# Fitting an antibody to an AbfB domain

How does an antibody grip a surface where aromatic rings and prolines lie among polar and charged groups? It has to cover the rings while leaving the polar atoms with partners, whether protein or water. The target here is an AbfB domain-containing protein from the Terrabacteria group, possibly just one domain of it, and the binder is an antibody Fv.

Target sequence: MHLIYWQTKHYNYQLVLNKDDGTDQFKQDATFYRVQGLADSSKVSYHSYNFPTYYIRHFNYKLRIDPIATTTDKQDATFIEH

Starting antibody: VH: QVQLQESGPGLVKPSETLSLTCTVSGGSISNPEDLWGWIRQPPGKGLEWIGSISVADITFYNPSLKSRVTISVDTSKNQFSLKMNSMTAADTAVYYCARSGPLKDSSSGRYIYRLFDYWGQGTLVTVSS VL: QSALTQPPSVSGAPGQRVAISCTGSSANIGAGNYVHWYQQLPRTAPKLLIYGNSNRPSGVPDRFSGSQSGTSASLVITGLQPEDEADYFCQSYDRSLRAAVFGTGTKVTVL

Co-folded model of the target and the binder:
């Protein structure tokens, strides 16, 4: 999946599609680790390669990446994988 | 300035569990971007990362040690802790706690992670009968 | 085996230039992962010296500089002083080991 581009915490925190420019920066920005779900170990969560405390989560029916502080953050970052 | 101090027993018998605590002062375990880590150094040798923990209890472990390591955090005491099972003589080392906070790259303006910007003094742990 | 290799020792006279290499692989430095450097004075904890290849934290003299190219990095000390006598370690992230990895360490001796 090539859609994962995100900016520093001064940006909108939304997952976006960007064209692969072949750089190491782009590859790292587009890479996530699949781990046990933060709120449910039978499910999955995804954290950023180069920002390891940042997880993909849903917010207002959209996907973004954020650091995890609360139980709600853990729930929002936990996904069913089929 | 953030200061870290390790505490715990300096002697552990083979096969027993090491238990260390790091107390943080001059700052707090509160920023979810930060990781709080353990690193060890056998006498006269190099450094090995053991694992790290966030304020939200999210752990990252060195896979070579993961089966015997548990890291925990207690934000009410501003402390984080290491437990390592099944200690052997090869585990004799100075154990450091450290903070891994992001720092800004001046050339790009991006934040850089997976570095260790503050370290405790270290505590020697000897594994001996 | 360490994922990052450094020479065991380097030496120089006061005022001279020394360089410390840190050789990695495509799994760490060659993956575009940053290199950090730590100074460990005798019987003390490591201290962050250089981060993100070339950034100096506040309080680190500008005679310390770092660079990265390919799968390797270098720490250069110019104007070598007696207090620079210490062990120096590079550090990066290794995506194959999924771990922070430290270099083998270099003892700098001031003659």
């Amino acid at each position: 999946m090539h859609l994962i581009y995100w900016q520093t915490k001064h940006y909108n925190y939304q997952l976006v599609l960007n064209k692969d420019d072949g750089t190491d920066q782009f590859k790292q920005d587009a890479t996530f680790y699949r781990v046990q779900g933060l709120a449910d170990s039978s499910k999955v969560s995804y954290h950023s390669y180069n920002f390891p405390t940042y997880y993909i989560r849903h917010f207002n029916y959209k996907l973004r990446i954020d650091p995890i502080a609360t139980t709600t953050d853990k729930q929002d970052a936990t996904f069913i994988e089929h | 300035q953030v200061q870290l101090q390790e505490s715990g027993p300096g002697l552990v018998k083979p096969s027993e569990t090491l238990s260390l605590t790091c107390t943080v002062s001059g700052g707090s375990i509160s920023n979810p971007e930060d990781l709080w880590g353990w690193i060890r150094q056998p006498p006269g040798k190099g450094l090995e990362w053991i694992g790290s923990i966030s304020v939200a209890d999210i752990t990252f472990y060195n896979p070579s040690l993961k089966s015997r390591v548990t890291i925990s955090v207690d934000t009410s005491k501003n402390q984080f802790s290491l437990k390592m099972n099944s200690m052997t003589a090869a585990d004799t080392a100075v154990y450091y706690c450290a903070r891994s906070g992001p720092l800004k790259d001046s050339s790009s303006g991006r934040y850089i992670y997976r570095l260790f910007d503050y370290w405790g003094q270290g505590t020697l742990v000897t594994v001996s009968s | 085996q360490s994922a990052l290799t450094q020479p065991p020792s380097v030496s120089g006279a006061p005022g001279q230039r020394v360089a410390i290499s840190c050789t990695g692989s495509s799994a760490n430095i060659g993956a575009g992962n940053y290199v950090h450097w730590y100074q460990q004075l005798p019987r003390t904890a490591p201290k962050l010296l250089i981060y993100g290849n070339s950034n100096r934290p506040s309080g680190v003299p500008d005679r310390f500089s770092g660079s990265q190219s390919g799968t390797s990095a270098s720490l250069v000390i110019t104007g070598l002083q007696p207090e620079d006598e210490a062990d120096y370690f590079c550090q990066s992230y290794d995506r194959s080991l999924r771990a922070a990895v430290f270099g083998t360490g270099t003892k700098v001796t001031v003659l």

All structures and outcomes are model predictions, so experiments might show something different. Residues are numbered sequentially along each chain, not by an antibody convention. Each step mutates the running best and is compared with it.

## The CDR-H3 loop

Does heavy-chain Arg114→Leu make a better binder? This arginine hydrogen-bonds to the backbone of target Tyr49 and rests against Pro52. No, the prediction is a worse one. Leucine keeps the proline contact but cannot form the hydrogen bond, which probably explains the loss, though neighbouring contacts also shift.

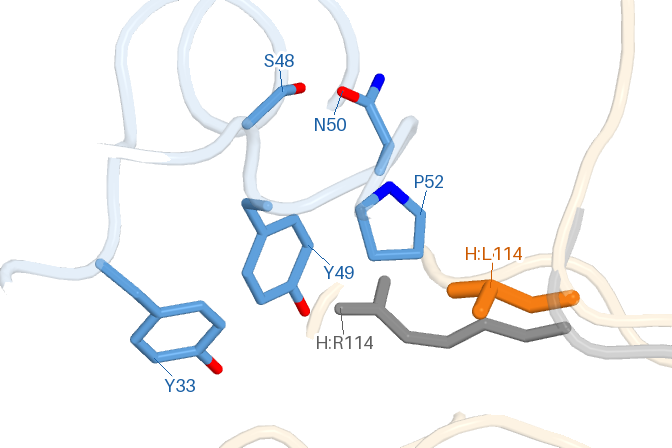
Heavy-chain Arg114→Leu near target Tyr49 and Pro52, with the old side chain gray, the new one orange and target residues blue. Here and below, any dashes link polar atoms that lie close in one sampled model; the text follows the consensus of the predictions, so the two can differ.

How does heavy-chain Arg110→His change binding? The arginine lies against target Gln25 and forms a salt bridge with Asp29. The mutation boosts predicted binding and joins the running best. Histidine only grazes Gln25, while heavy-chain Tyr113 gains contact with target Tyr54 and heavy-chain Phe60 loses target Pro52. These changes do not clearly explain the gain, but the salt bridge appears dispensable.

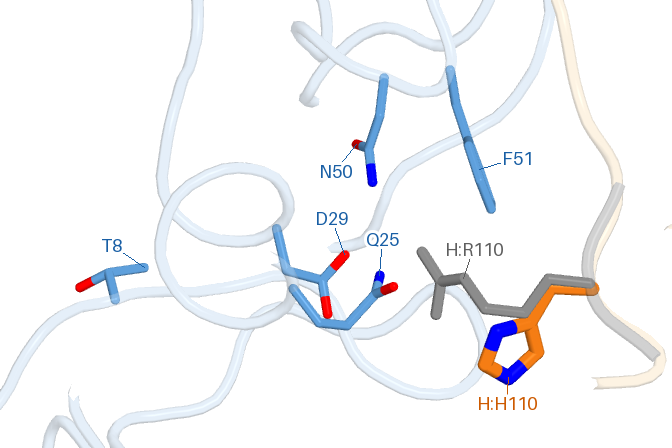
Heavy-chain Arg110→His near target Gln25 and Asp29.

Does heavy-chain Arg114→Gly improve binding? The arginine still engages target Tyr49 and Pro52. No, predicted binding is far worse, and the antibody cannot be placed reliably on the target. Glycine removes the whole side chain and may also loosen the loop.

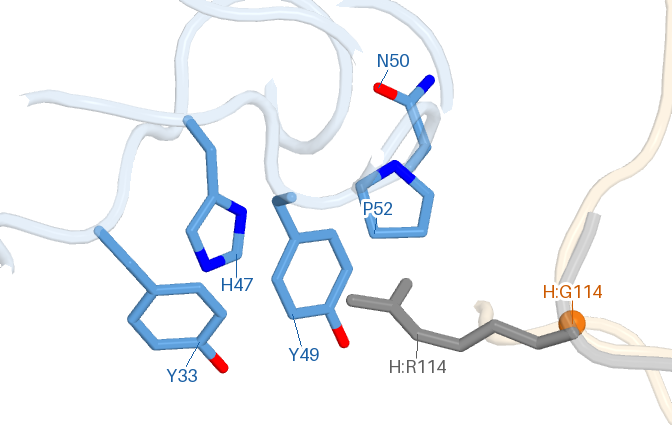
Heavy-chain Arg114→Gly near target Tyr49 and Pro52.

Does heavy-chain Tyr111→Gln give a better binder? The tyrosine merely brushes target Phe51. Yes, the prediction improves, and Gln111 is carried forward. Glutamine makes the same faint contact, so the interface offers no clear reason.

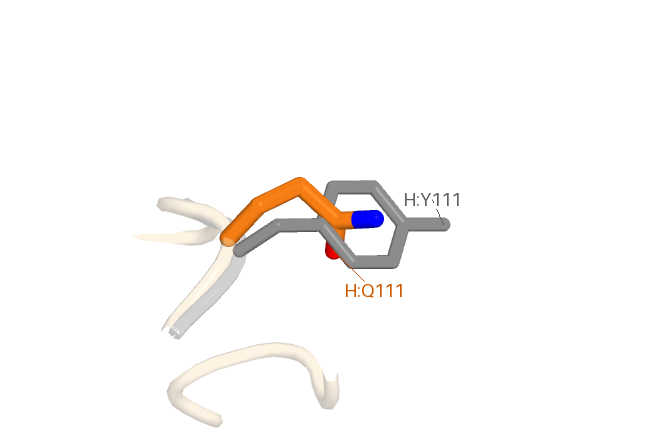
Heavy-chain Tyr111→Gln, with no target residue close enough to be drawn.

## The light chain and target Gln28, Tyr33 and Tyr49

What does light-chain Tyr93→Leu + Arg95→Lys do to binding? Both residues touch target Tyr49, and Tyr93 also touches and hydrogen-bonds to target Tyr33. The pair erodes predicted binding. Both replacements still meet Tyr49, and Lys95 gains a backbone hydrogen bond to Tyr33, but Leu93 loses Tyr33 altogether. The missing ring and hydroxyl may be the cost, although neither mutation is tested alone.

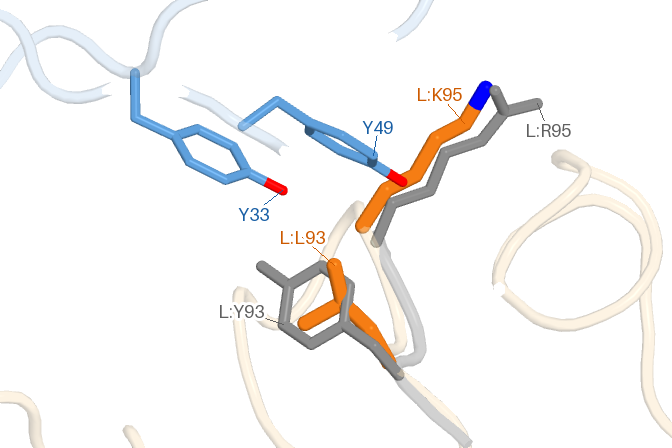
Light-chain Tyr93→Leu + Arg95→Lys beside target Tyr33 and Tyr49.

Does light-chain Gly32→Tyr + Arg95→Gly improve binding? Gly32 makes a backbone hydrogen bond to target Gln28, and Arg95 leans on target Tyr49. No, modelled binding is much worse. Tyr32 keeps the bond and adds contact with target Asp24 and Gln28, while Gly95 scarcely reaches the target. Uncovering Tyr49 could be responsible, as could replacing a glycine that the loop's shape requires.

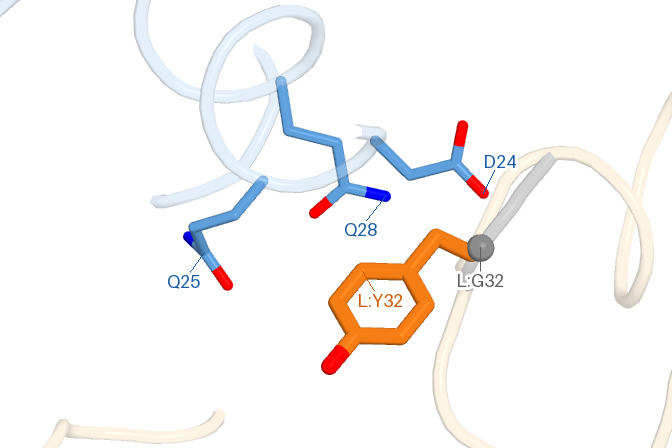
Light-chain Gly32→Tyr near target Asp24, Gln25 and Gln28.

Does heavy-chain Arg114→Val + light-chain Asn33→Glu make a better binder? Arg114 holds the target's Tyr49 backbone and Pro52, while Asn33 hydrogen-bonds to target Gln28 and Tyr49. No, a far worse one is predicted, with no dependable binding arrangement. Neither new side chain can ordinarily donate a hydrogen bond, so Tyr49 may lose partners on both chains.

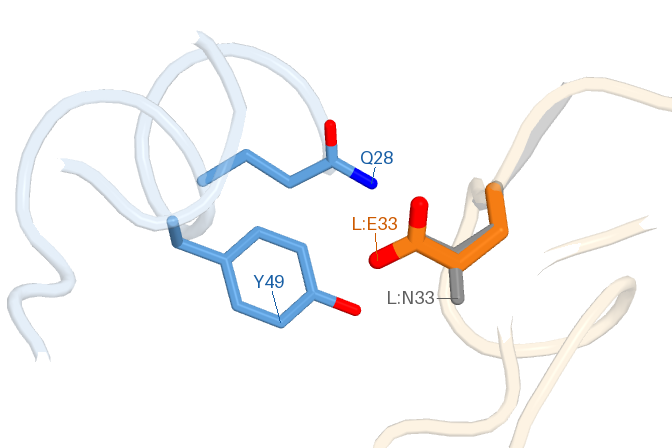
Light-chain Asn33→Glu, laid onto the earlier design's pose, beside target Gln28 and Tyr49.

## CDR-H2 and CDR-H1

How does heavy-chain Phe60→Asp affect binding? The phenylalanine sits against target His47. Predicted binding weakens. Aspartate makes no lasting contact with the target, suggesting that a short, charged side chain cannot stand in for the ring.

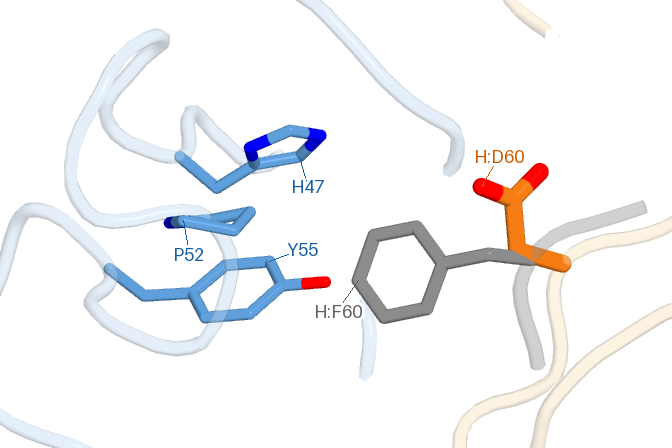
Heavy-chain Phe60→Asp near target His47, Pro52 and Tyr55.

Does heavy-chain Phe60→Trp improve binding? The same ring against target His47 is being replaced. No, the prediction is far worse, and the complex becomes uncertain. Aromatic character alone seems insufficient, perhaps because the larger indole does not fit.

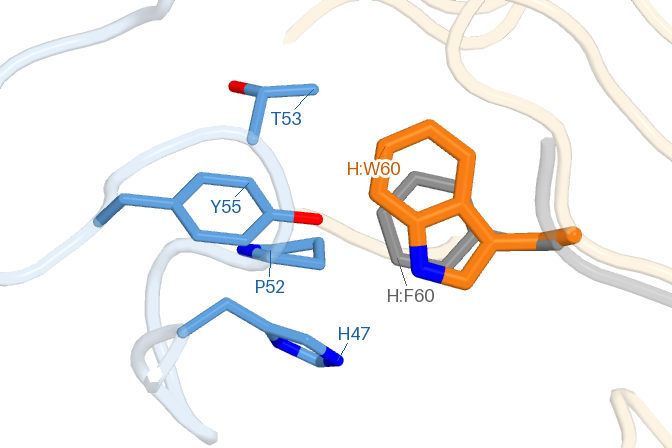
Heavy-chain Phe60→Trp near target His47, Pro52 and Tyr55.

Does heavy-chain Pro32→Val yield a better binder? The proline nestles against target Pro67 and Ala69. No, it is predicted to be worse. Valine keeps those contacts, but neighbouring heavy-chain Glu33 loses its backbone hydrogen bond to target Thr53 and its contact with Pro67. Proline's rigidity probably holds that neighbour in position.

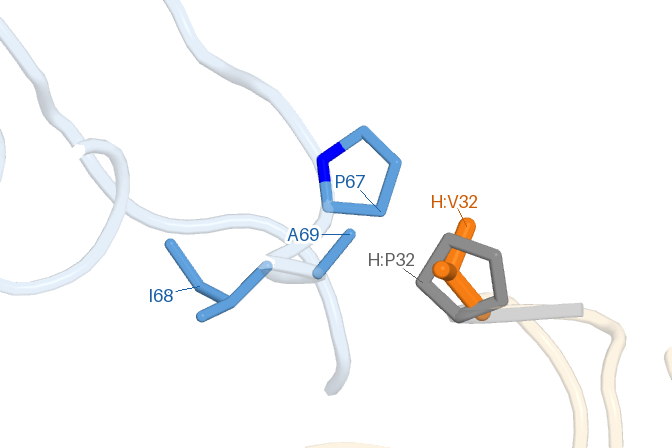
Heavy-chain Pro32→Val beside target Pro67, Ile68 and Ala69.

## The target's aromatic loop and its edges

How does heavy-chain His110→Arg + Tyr113→Phe change binding? His110 skims target Gln25, while Tyr113 lies across target Phe51, Pro52 and Tyr54. The pair boosts predicted binding, and both mutations enter the running best.

Arg110 restores the salt bridge to target Asp29, and Phe113 keeps the tyrosine's contacts. Heavy-chain Gln111 now hydrogen-bonds to target Tyr13 and Tyr54 and settles against Phe51, so the loop may be better seated. Neither mutation can claim the gain alone, especially as histidine outperformed arginine at 110 earlier.

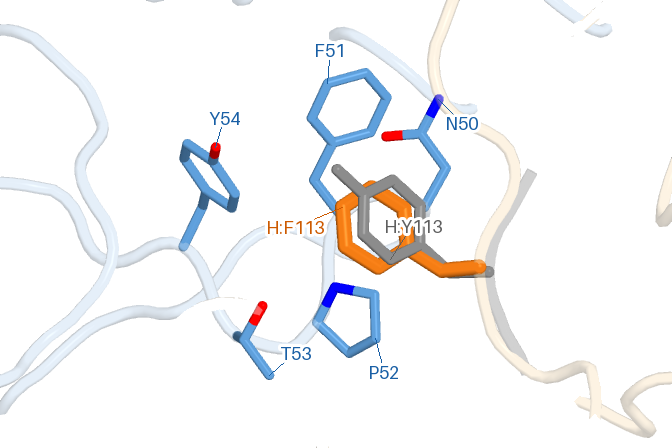
Heavy-chain Tyr113→Phe beside target Phe51, Pro52 and Tyr54.

Does heavy-chain Phe60→Gly improve binding? Phe60 still covers target His47. No, predicted binding falls sharply. Glycine holds no contact, and heavy-chain Gln111 trades target Tyr13, Phe51 and Tyr54 for a hydrogen bond to Gln28. Removing the ring seems to disturb the fit well beyond its own site.

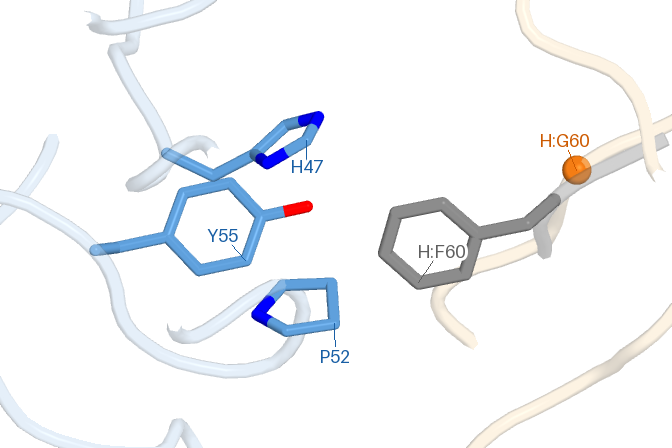
Heavy-chain Phe60→Gly near target His47, Pro52 and Tyr55.

Does heavy-chain Ala56→Trp + Phe60→Ile make a better binder? Ala56 touches target Ile68 and Ala69 and makes a backbone hydrogen bond to Lys74, while Phe60 meets His47. No, the prediction is a much worse one. Trp56 spreads onto target Thr70 and Lys74, trading the Lys74 bond for one to the Ala69 backbone, but Ile60 finds no stable partner. The other Phe60 mutations make the lost ring a likely cause, though tryptophan may contribute.

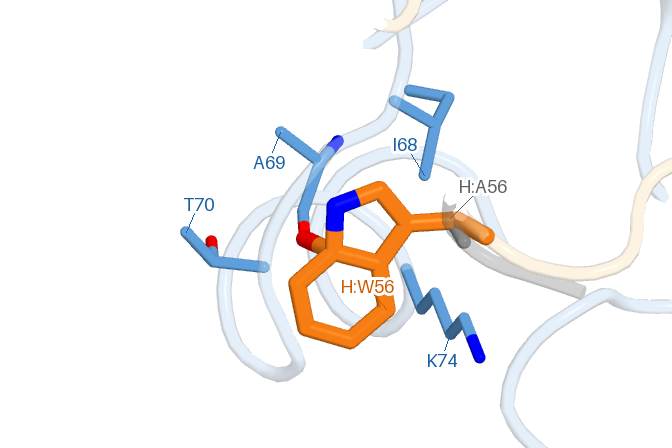
Heavy-chain Ala56→Trp beside target Ile68, Ala69, Thr70 and Lys74.

What does heavy-chain Gln111→Tyr + Arg114→Asn do to binding? Gln111 engages target Tyr13, Phe51 and Tyr54, and Arg114 holds Tyr49 and Pro52. The pair erodes predicted binding. Tyr111 touches target His10 instead, and Asn114 hardly reaches the arginine's partners. Both positions lose hydrogen bonds, so either could account for the decline.

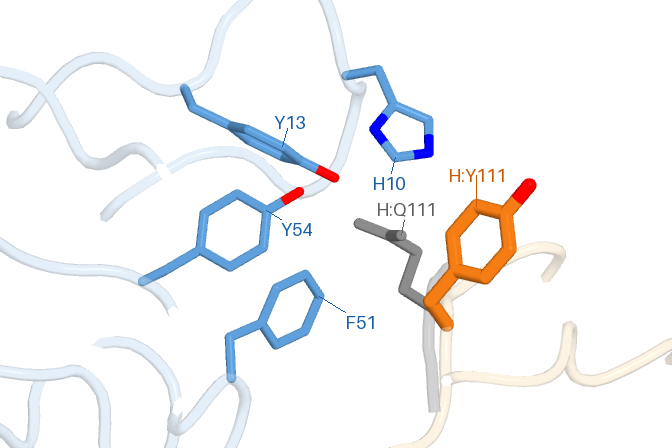
Heavy-chain Gln111→Tyr near target His10, Tyr13, Phe51 and Tyr54.

Does heavy-chain Gln111→Ile + light-chain Ala31→Lys improve binding? Gln111 links target Tyr13 and Tyr54, and Ala31 makes a backbone hydrogen bond to target Gln28. No, computed binding is far worse. Lys31 keeps its bond and reaches target Asp24, but Ile111 only brushes Phe51, and light-chain Asn33 lies less closely against target Tyr49. Losing the glutamine's hydrogen bonds is a plausible cause, though the lysine's effect cannot be separated.

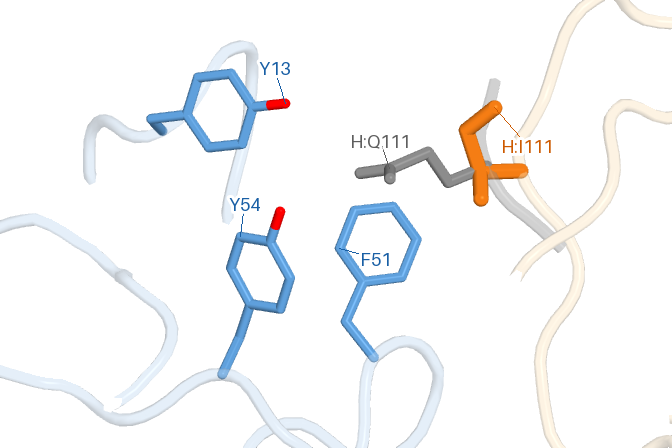
Heavy-chain Gln111→Ile near target Tyr13, Phe51 and Tyr54.

## What this target wants

The best design overall differs from the start by heavy-chain Tyr111→Gln + Tyr113→Phe, with position 110 back at arginine. It is predicted to bind far better than the start, through a confidently modelled interface.

Final antibody: VH: QVQLQESGPGLVKPSETLSLTCTVSGGSISNPEDLWGWIRQPPGKGLEWIGSISVADITFYNPSLKSRVTISVDTSKNQFSLKMNSMTAADTAVYYCARSGPLKDSSSGRQIFRLFDYWGQGTLVTVSS VL: QSALTQPPSVSGAPGQRVAISCTGSSANIGAGNYVHWYQQLPRTAPKLLIYGNSNRPSGVPDRFSGSQSGTSASLVITGLQPEDEADYFCQSYDRSLRAAVFGTGTKVTVL

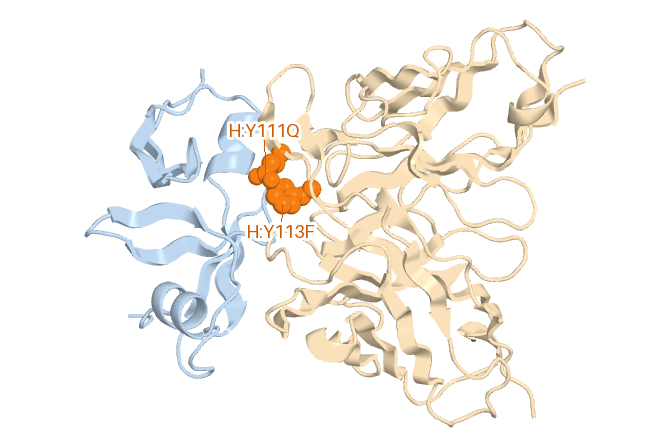
The final complex, with the target pale blue, the antibody pale orange and side chains that differ from the start as orange spheres.

On the heavy chain, the predictions favor Arg114 reaching the target's Tyr49 backbone, Phe60 against His47, and a rigid Pro32 beside Pro67. They also favor a polar Gln111 between target Tyr13 and Tyr54, with Phe113 over Phe51, Pro52 and Tyr54. Position 110 accepts arginine or histidine, depending perhaps on its neighbours.

On the light chain, they favor keeping Gly32 and Asn33 at target Gln28, and Tyr93 and Arg95 around Tyr49, though this evidence comes only from paired mutations.

The changes to avoid are shortening heavy-chain Arg114, swapping Phe60 for something smaller or bulkier, and giving up established contacts for new ones at the rim. Reaching target Asp24 or Thr70 never rescues a design in these predictions.